Mutants of an 80-residue minibinder against a bacterial HicB family antitoxin

The target was a HicB family antitoxin from bacteria, one half of a type II toxin-antitoxin system; the sequence used may be a single domain of it. HicB antitoxins typically neutralize a partner toxin called HicA.

Target sequence: MYDFSVMFQPAEEGGYDVFVPALPGCVTQGDSLEEAKRMAEDAIRLYCESLIASGEPIPQRSGEFVGHVRIAAEPA

Starting binder sequence: SLRRRLHRGLEEALRRALEEGDPVLARAIIDLNLAIAEAPPIDGEIALRLVDELARNDPDVRKKRARVKEIVREIIAASQ

This is the structural model for those sequences.
Amino acid sequence: MYDFSVMFQPAEEGGYDVFVPALPGCVTQGDSLEEAKRMAEDAIRLYCESLIASGEPIPQRSGEFVGHVRIAAEPA
Amino acid sequence: SLRRRLHRGLEEALRRALEEGDPVLARAIIDLNLAIAEAPPIDGEIALRLVDELARNDPDVRKKRARVKEIVREIIAASQ
């Protein structure tokens, strides 16, 4: 139904931090990748419920593509 | 870590706010969650100050400032 890209980043304290680019503020974490996936689903559901309750549209990015862009950063 | 405790507690608070039918509080919690992710507070006093700072430009946080601060205090006090 709804499909969101999710970023899983290893956390320094262990486990994974979860970010959902289309849903700013939809942030959670899990102690394993499997747990982080479950937490992501729950967090996304709660976020979308909040949007519906506020009368806001759910961001729907059908056909979105995730890729990598490499750039050279200027040292400070 | 305080950041992880805050995110965890705020997710639960978001669930409760939606169950209570309080979308303004729910939005305020979401906006605070984003602010914490962008600038993780190092202690509870700074976390509470972050709520006050966010309230300046965020009408949902402003409307629910006292309740959001109470939630943050509860999360800090309930340390694991």

Every structure here was modelled, and every gain, loss or draw was a computed estimate, not a laboratory measurement.

The starting binder used its first two helices. On helix 1, Arg3 and Arg4 faced the target's acidic Glu13, Asp17 and Asp31, while His7 lay against Val27 on a strand. Farther along, Leu14, Arg15 and Leu18 met a target helix around Leu46, with Arg15 also pairing with Asp42. On helix 2, Arg27 paired with Glu56, and Ile30, Asn33 and Leu34 covered the loop at Pro24 and Gly25. Each mutant below was compared with the parent, meaning the best design up to that point.

1. The first mutant carried E11S/L14V/R27I. With all three changes present, the binder's hold on the target was predicted to loosen by a wide margin, so the parent stayed. In the parent, Glu11 hydrogen-bonded to target Thr28 but sat near the like-charged Asp42, Leu14 rested on Leu46, and Arg27 formed a salt bridge with Glu56. The mutant's own contacts could not be modelled reliably. Lost charge pairing and a smaller nonpolar side chain may both have mattered, but the three effects cannot be separated.

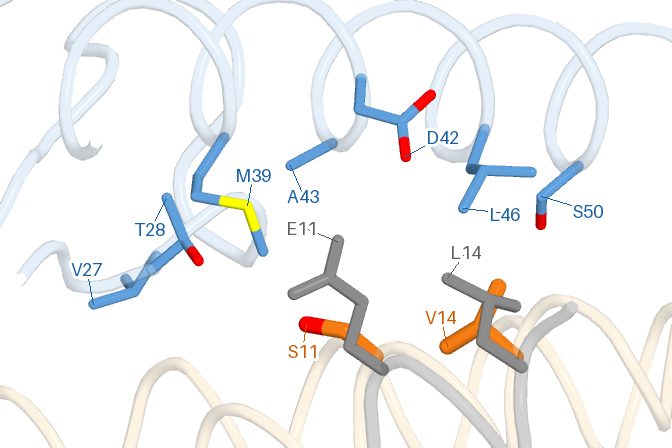
Close-up of E11S and L14V near target residues Thr28, Asp42 and Leu46, with the old side chains in gray, the new ones in orange and the target's residues in blue. Throughout, dashed lines are the polar contacts of just the one model drawn; the text counts only contacts that most of the models share.

2. The next mutant was L18Q. It was expected to bind the target less tightly than the parent, and it was not kept. Leu18, on helix 1, lay against target residues Leu46, Glu49 and Ser50. No trustworthy placement emerged for the glutamine. A likely reason is polarity: glutamine is a poorer partner than leucine for a nonpolar neighbor such as Leu46.

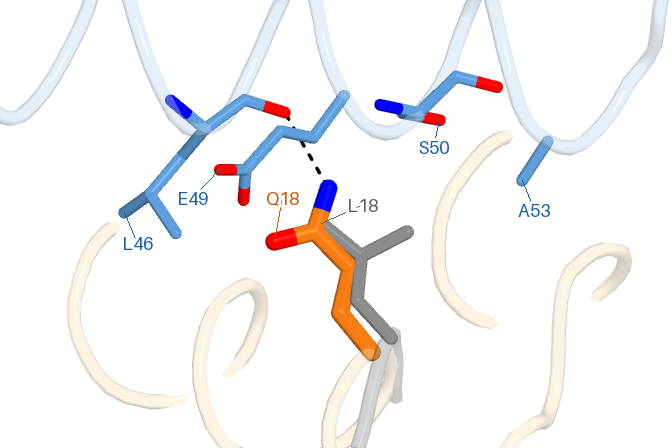
Close-up of L18Q beside target residues Leu46, Glu49 and Ser50.

3. The same position was then changed to arginine, L18R. This mutant was classed, again by prediction, as affinity-reducing, and the parent was retained. The leucine lost was the one touching Leu46, Glu49 and Ser50, and the arginine's position remained uncertain. Glu49 might seem to invite a positive charge, yet any such attraction apparently did not make up for the lost nonpolar side chain.

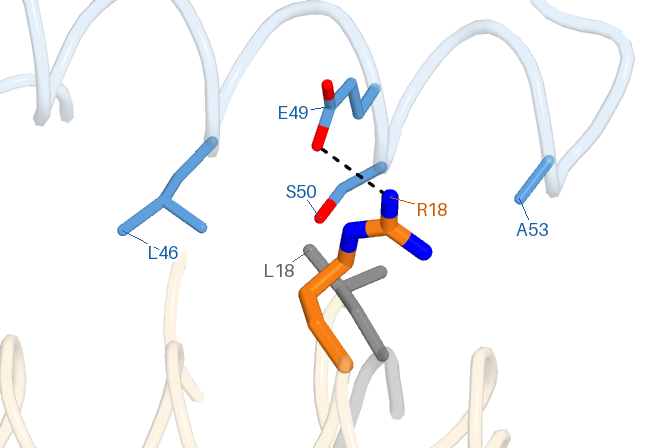
Close-up of L18R beside target residues Leu46, Glu49 and Ser50.

4. This mutant combined A26T/I30G, both on helix 2. Relative to the parent, predicted binding deteriorated severely, and neither change was carried forward. Ala26 had made only slight contact with target Ser50, whereas Ile30 had covered Gly25 and Tyr47. The new contacts could not be read with confidence. Glycine has no side chain to replace isoleucine's nonpolar surface, which probably contributed, though the share due to A26T is unknown.

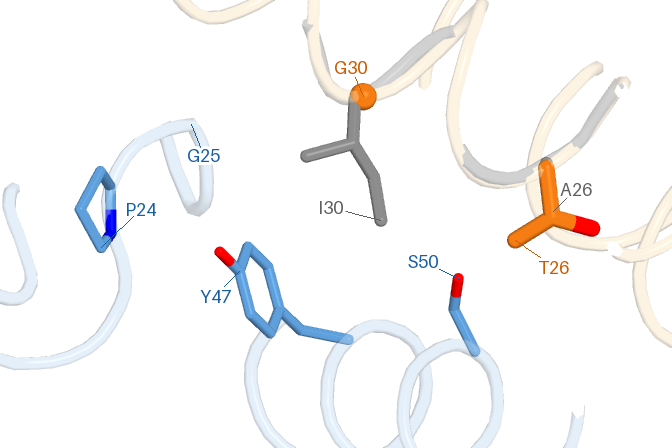
Close-up of A26T and I30G laid onto the earlier design's pose, near target residues Gly25, Tyr47 and Ser50.

5. Next came R15Q, on helix 1. With it, the binder was predicted to bind the target less avidly, and the parent stayed in place. Arg15 had formed a salt bridge with target Asp42 while also lying along Leu46. The model gave no dependable position for Gln15. Glutamine carries no charge, so it could not have kept the salt bridge, a plausible source of the loss.

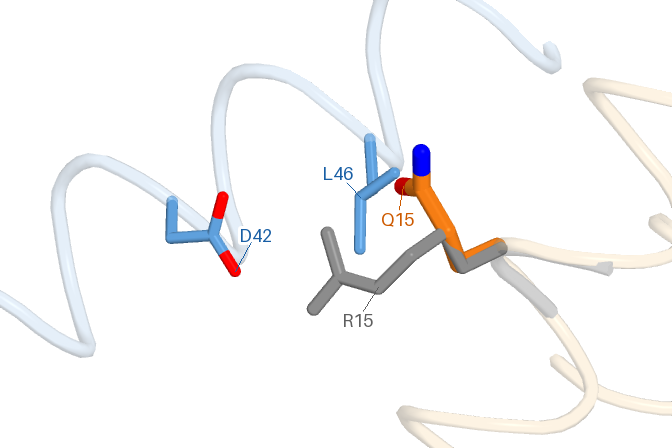
Close-up of R15Q laid onto the earlier design's pose, near target residues Asp42 and Leu46.

6. Then N33G was made on helix 2. With this change present, the binder's hold was predicted to loosen greatly, and it was dropped. The side chain of Asn33 had hydrogen-bonded to the target's backbone at Gly25 and Val27. What the mutant did there instead was not resolved. Glycine removed the side chain altogether, and with it any contact the side chain could make, which probably explains at least part of the drop.

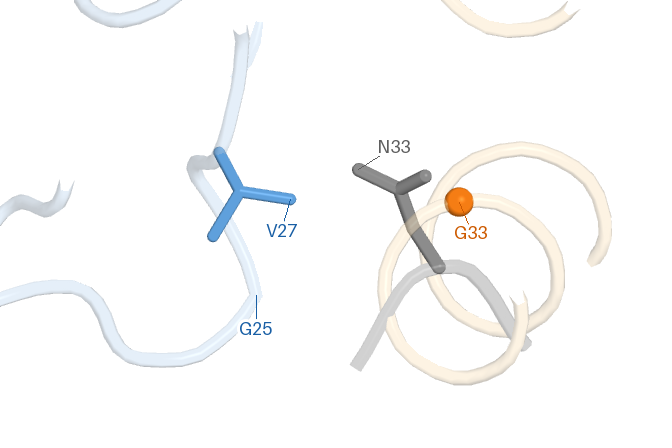
Close-up of N33G near target residues Gly25 and Val27.

7. This mutant paired H7Y on helix 1 with A37S on helix 2. It was expected to bind the target more tightly than the parent, and it became the new parent. His7 had touched Val27; Tyr7 reached both Val27 and Thr28. Ser37 made only light contact with Phe19 and Val27, much as Ala37 had with Val27. A hydrogen bond from Arg4's backbone to Gln29 disappeared. The larger aromatic ring of tyrosine may have helped, but the two changes were not tested apart.

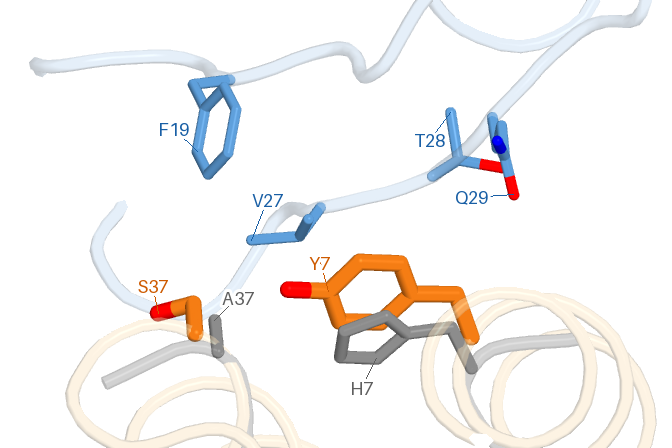
Close-up of H7Y and A37S near target residues Phe19, Val27, Thr28 and Gln29.

8. Built on that parent, the next mutant was E11Q. It was classed as affinity-enhancing by prediction, with a large gain, and it became the parent. Glu11 had hydrogen-bonded to Thr28 and touched Leu46 while sitting close to the negatively charged Asp42. Gln11 kept the Thr28 bond, added hydrogen bonds to Asp42 and to the backbone of Met39, and rested on Ala43. Arg8 also gained contact with Met39. Removing a negative charge beside Asp42 is the likeliest reason.

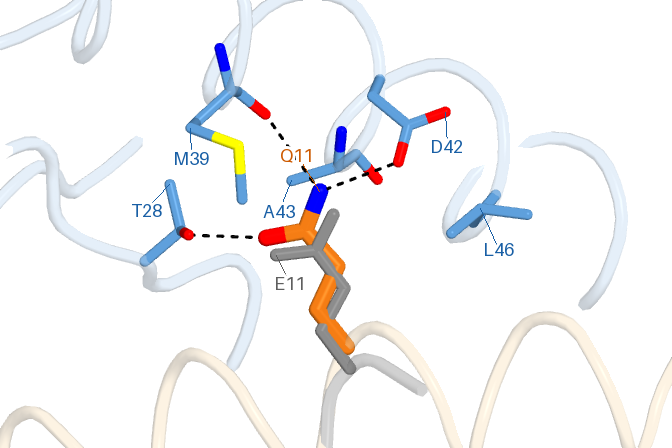
Close-up of E11Q near target residues Thr28, Met39, Asp42 and Ala43.

9. A26P/S79A followed. Relative to the parent, predicted binding persisted essentially unchanged, so the parent was kept. Pro26 made the same slight contact with target Ser50 as Ala26 had, and residue 79, on helix 4, had no lasting contact with the target before or after. With so little altered at the interface, a neutral result is unsurprising.

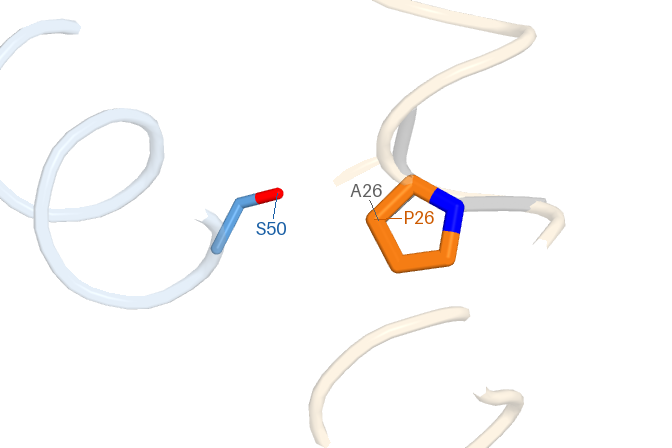
Close-up of A26P near target residue Ser50.

10. R15L/A26V was tried next. With this pair, the binder was predicted to bind the target far less avidly, and the parent stayed. Leu15 still rested on Leu46 but gave up the salt bridge with Asp42, while Val26 pressed more fully on Ser50. Elsewhere, Gln11 lost its hydrogen bond to Asp42, Arg8 its contact with Gln29, and Ile30 its contact with Gly25. Loss of the charge at position 15 probably hurt, though A26V may have added to it.

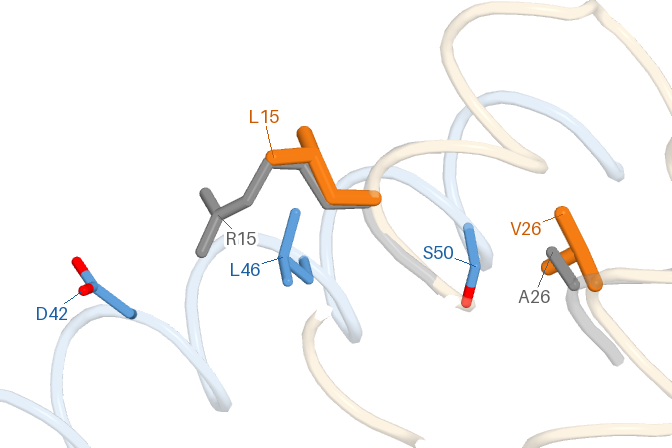
Close-up of R15L and A26V near target residues Asp42, Leu46 and Ser50.

11. The next change was I30F. With phenylalanine present, the binder's hold was predicted to loosen, and the parent was retained. Phe30 rested on Gly25 and Tyr47, just as Ile30 had, and the only listed loss was Arg8's contact with Gln29, made from the other helix. These contacts do not account well for the result.

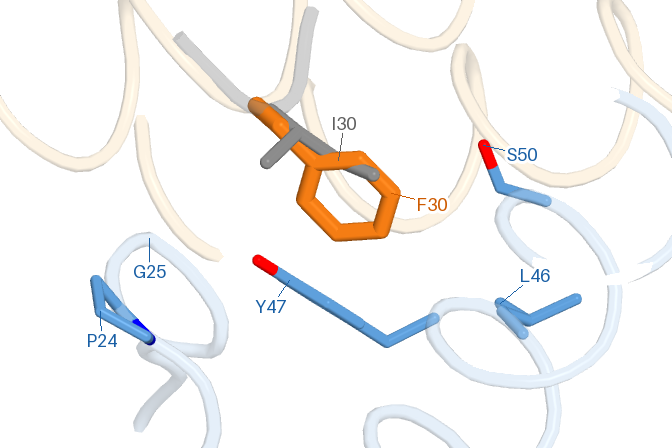
Close-up of I30F near target residues Gly25 and Tyr47.

12. Y7H/L34E returned histidine to position 7 and placed a negative charge at position 34. The mutant was expected to bind less tightly than the parent, and it was set aside. His7 kept Val27 but lost Thr28, while Glu34 still lay on Pro24 and Gly25. Arg4 regained its backbone hydrogen bond to Gln29, but Arg8 lost contact with Gln29 and Met39. The smaller ring at position 7 may have cost contact area; L34E could also have contributed.

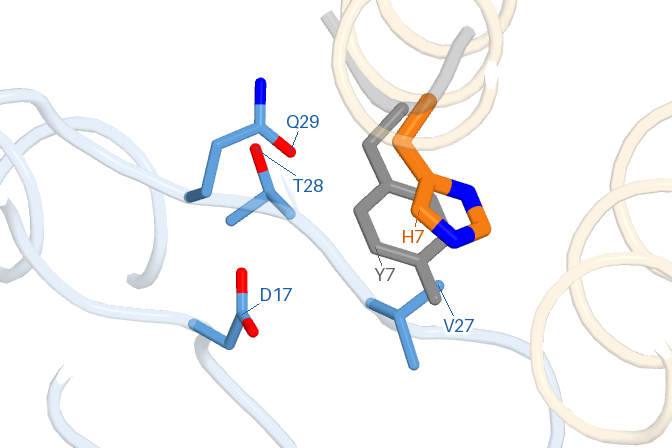
Close-up of Y7H near target residues Val27 and Thr28.

13. Three changes came together in R5S/A26P/N33S. The mutant was classed as affinity-enhancing by prediction, and it became the parent. Neither Arg5 nor Ser5 had a steady target contact, and Pro26 only grazed Ser50, as Ala26 had. Ser33 gave up Asn33's hydrogen bonds to the backbone of Gly25 and Val27 but rested on Gly25. The listed contacts do not explain the gain, and no single change can be credited.

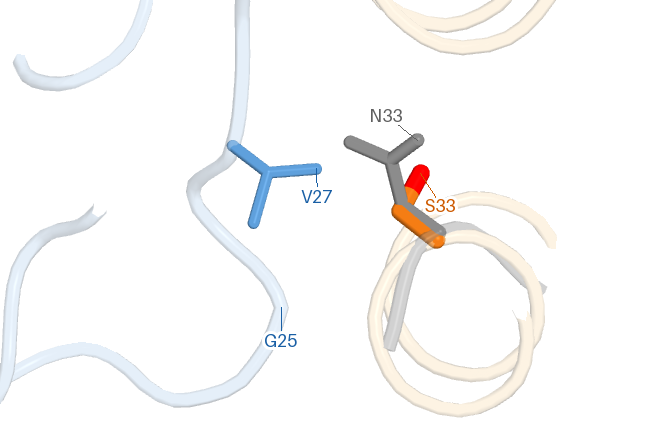
Close-up of N33S near target residues Gly25 and Val27.

14. R4K/R8N altered two positions on helix 1. Relative to the parent, predicted binding held steady, and the parent was kept. Lys4 retained the salt bridge with Asp31 and contact with Gln29, lost a hydrogen bond to Gln29, and touched Glu13. Asn8 lost the salt bridge with Glu35 and contact with Met39, but hydrogen-bonded to Thr28 and Gln29. The preserved positive charge at position 4 and the new polar contacts at position 8 may have balanced the losses.

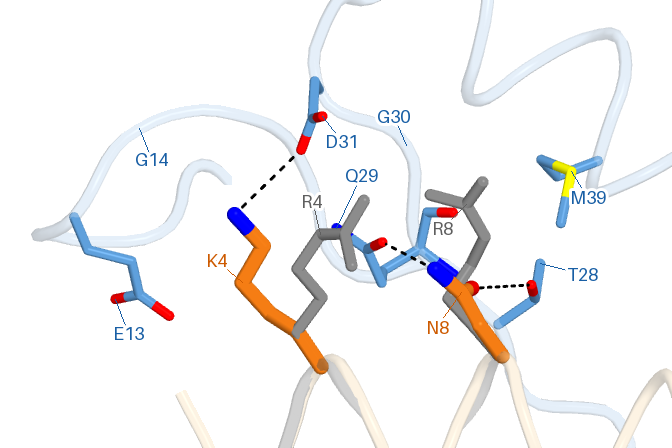
Close-up of R4K and R8N near target residues Glu13, Thr28, Gln29, Asp31 and Met39.

15. In R3K/S37Q, one change fell on each helix. With them, the binder was predicted to bind the target about as before, and neither was adopted. Lys3 kept the salt bridge with Asp17 but not the one with Glu13. Gln37 lay more fully against Phe19 and Val27 than Ser37 had. Keeping a positive charge at position 3 probably limited the cost.

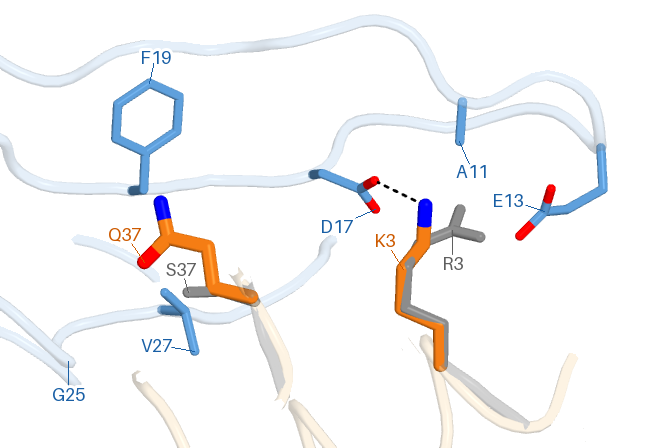
Close-up of R3K and S37Q near target residues Glu13, Asp17, Phe19 and Val27.

16. I30R was next. With arginine present, the binder's hold was predicted to stay about the same, so the parent remained. Arg30 left Gly25 but kept Tyr47, reached Ser50 and Leu51, hydrogen-bonded to Ser50 and formed a salt bridge with Glu56. Arg27 lost its own salt bridge with Glu56 and moved against Ser54, and Tyr7 lost contact with Gln29. One positive charge seems to have replaced another at Glu56, leaving little net benefit.

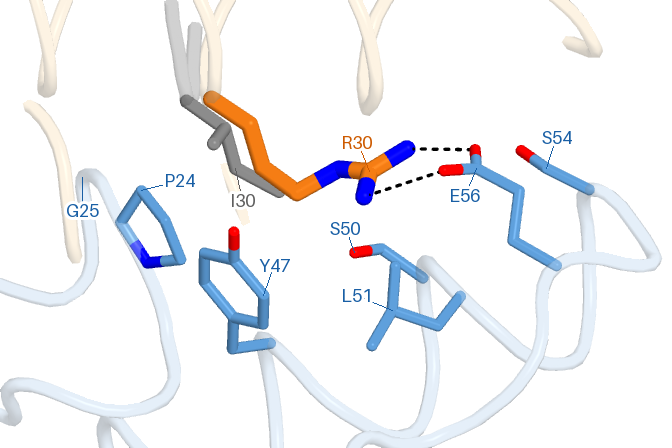
Close-up of I30R near target residues Tyr47, Ser50, Leu51 and Glu56.

17. L14F put an aromatic ring on helix 1. The mutant was expected to bind less tightly than the parent, and it was not kept. Leu14 had rested on Leu46; Phe14 touched Leu46, Tyr47 and Ser50, yet Leu18 lost contact with Glu49. The larger side chain may have disturbed its neighbor, so that added contact brought no predicted benefit.

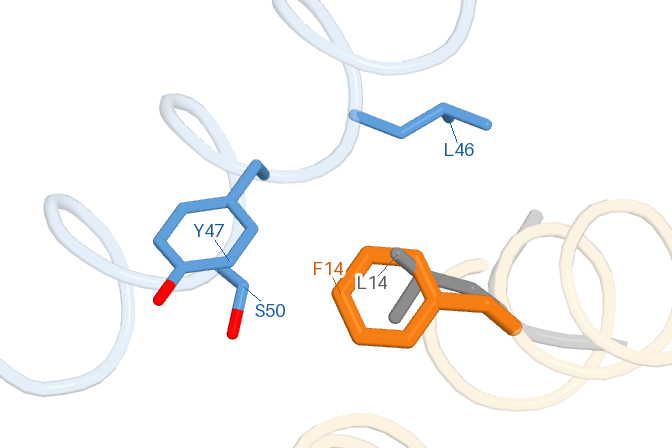
Close-up of L14F near target residues Leu46, Tyr47 and Ser50.

The best design overall was therefore mutant 13, which combined H7Y/A37S, E11Q and R5S/A26P/N33S. Its predicted binding was far better than the starting binder's.

Final binder sequence: SLRRSLYRGLQEALRRALEEGDPVLPRAIIDLSLAISEAPPIDGEIALRLVDELARNDPDVRKKRARVKEIVREIIAASQ

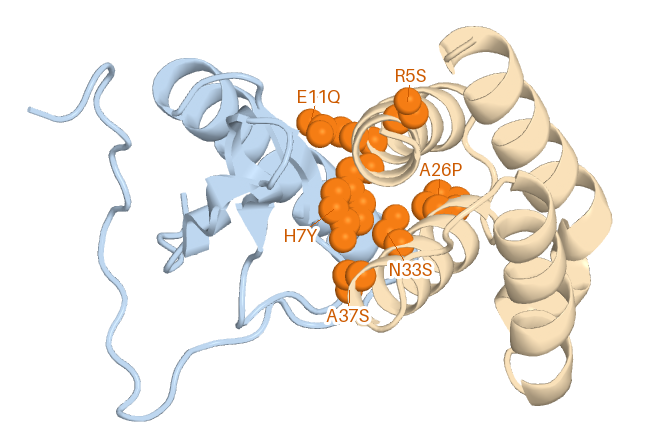
The whole final complex, with the target in pale blue, the binder in pale orange and the side chains that differ from the start as orange spheres.

What this target wants from a binder, as far as the predictions show, is a helix that is positively charged at its start, polar in its middle and nonpolar farther along. Positions 3 and 4 favored a positive charge facing Glu13, Asp17 and Asp31, with lysine serving about as well as arginine; position 8 also accepted asparagine. Position 7 favored tyrosine over histidine against Val27 and Thr28, although both comparisons included a second change. At position 11, a neutral glutamine suited the surroundings of Asp42 much better than glutamate did.

Around Leu46, leucine was favored at 14 and 18. Polar replacements at 18 and the larger phenylalanine at 14 were predicted to weaken binding. Position 15 favored arginine, which can pair with Asp42 and still lie along Leu46.

On helix 2, position 30 accepted isoleucine or arginine but not phenylalanine, and glycine there was part of a pair that failed badly. Position 33 called for a small polar side chain, asparagine or serine, rather than glycine, though serine was tested only alongside other changes. Leu34 on Pro24 and Arg27 with Glu56 look useful, but neither was tested alone. Above all, the predictions favor avoiding negative charge near Asp42, stripped-down side chains at the Gly25 loop, and the assumption that more contacts mean tighter binding.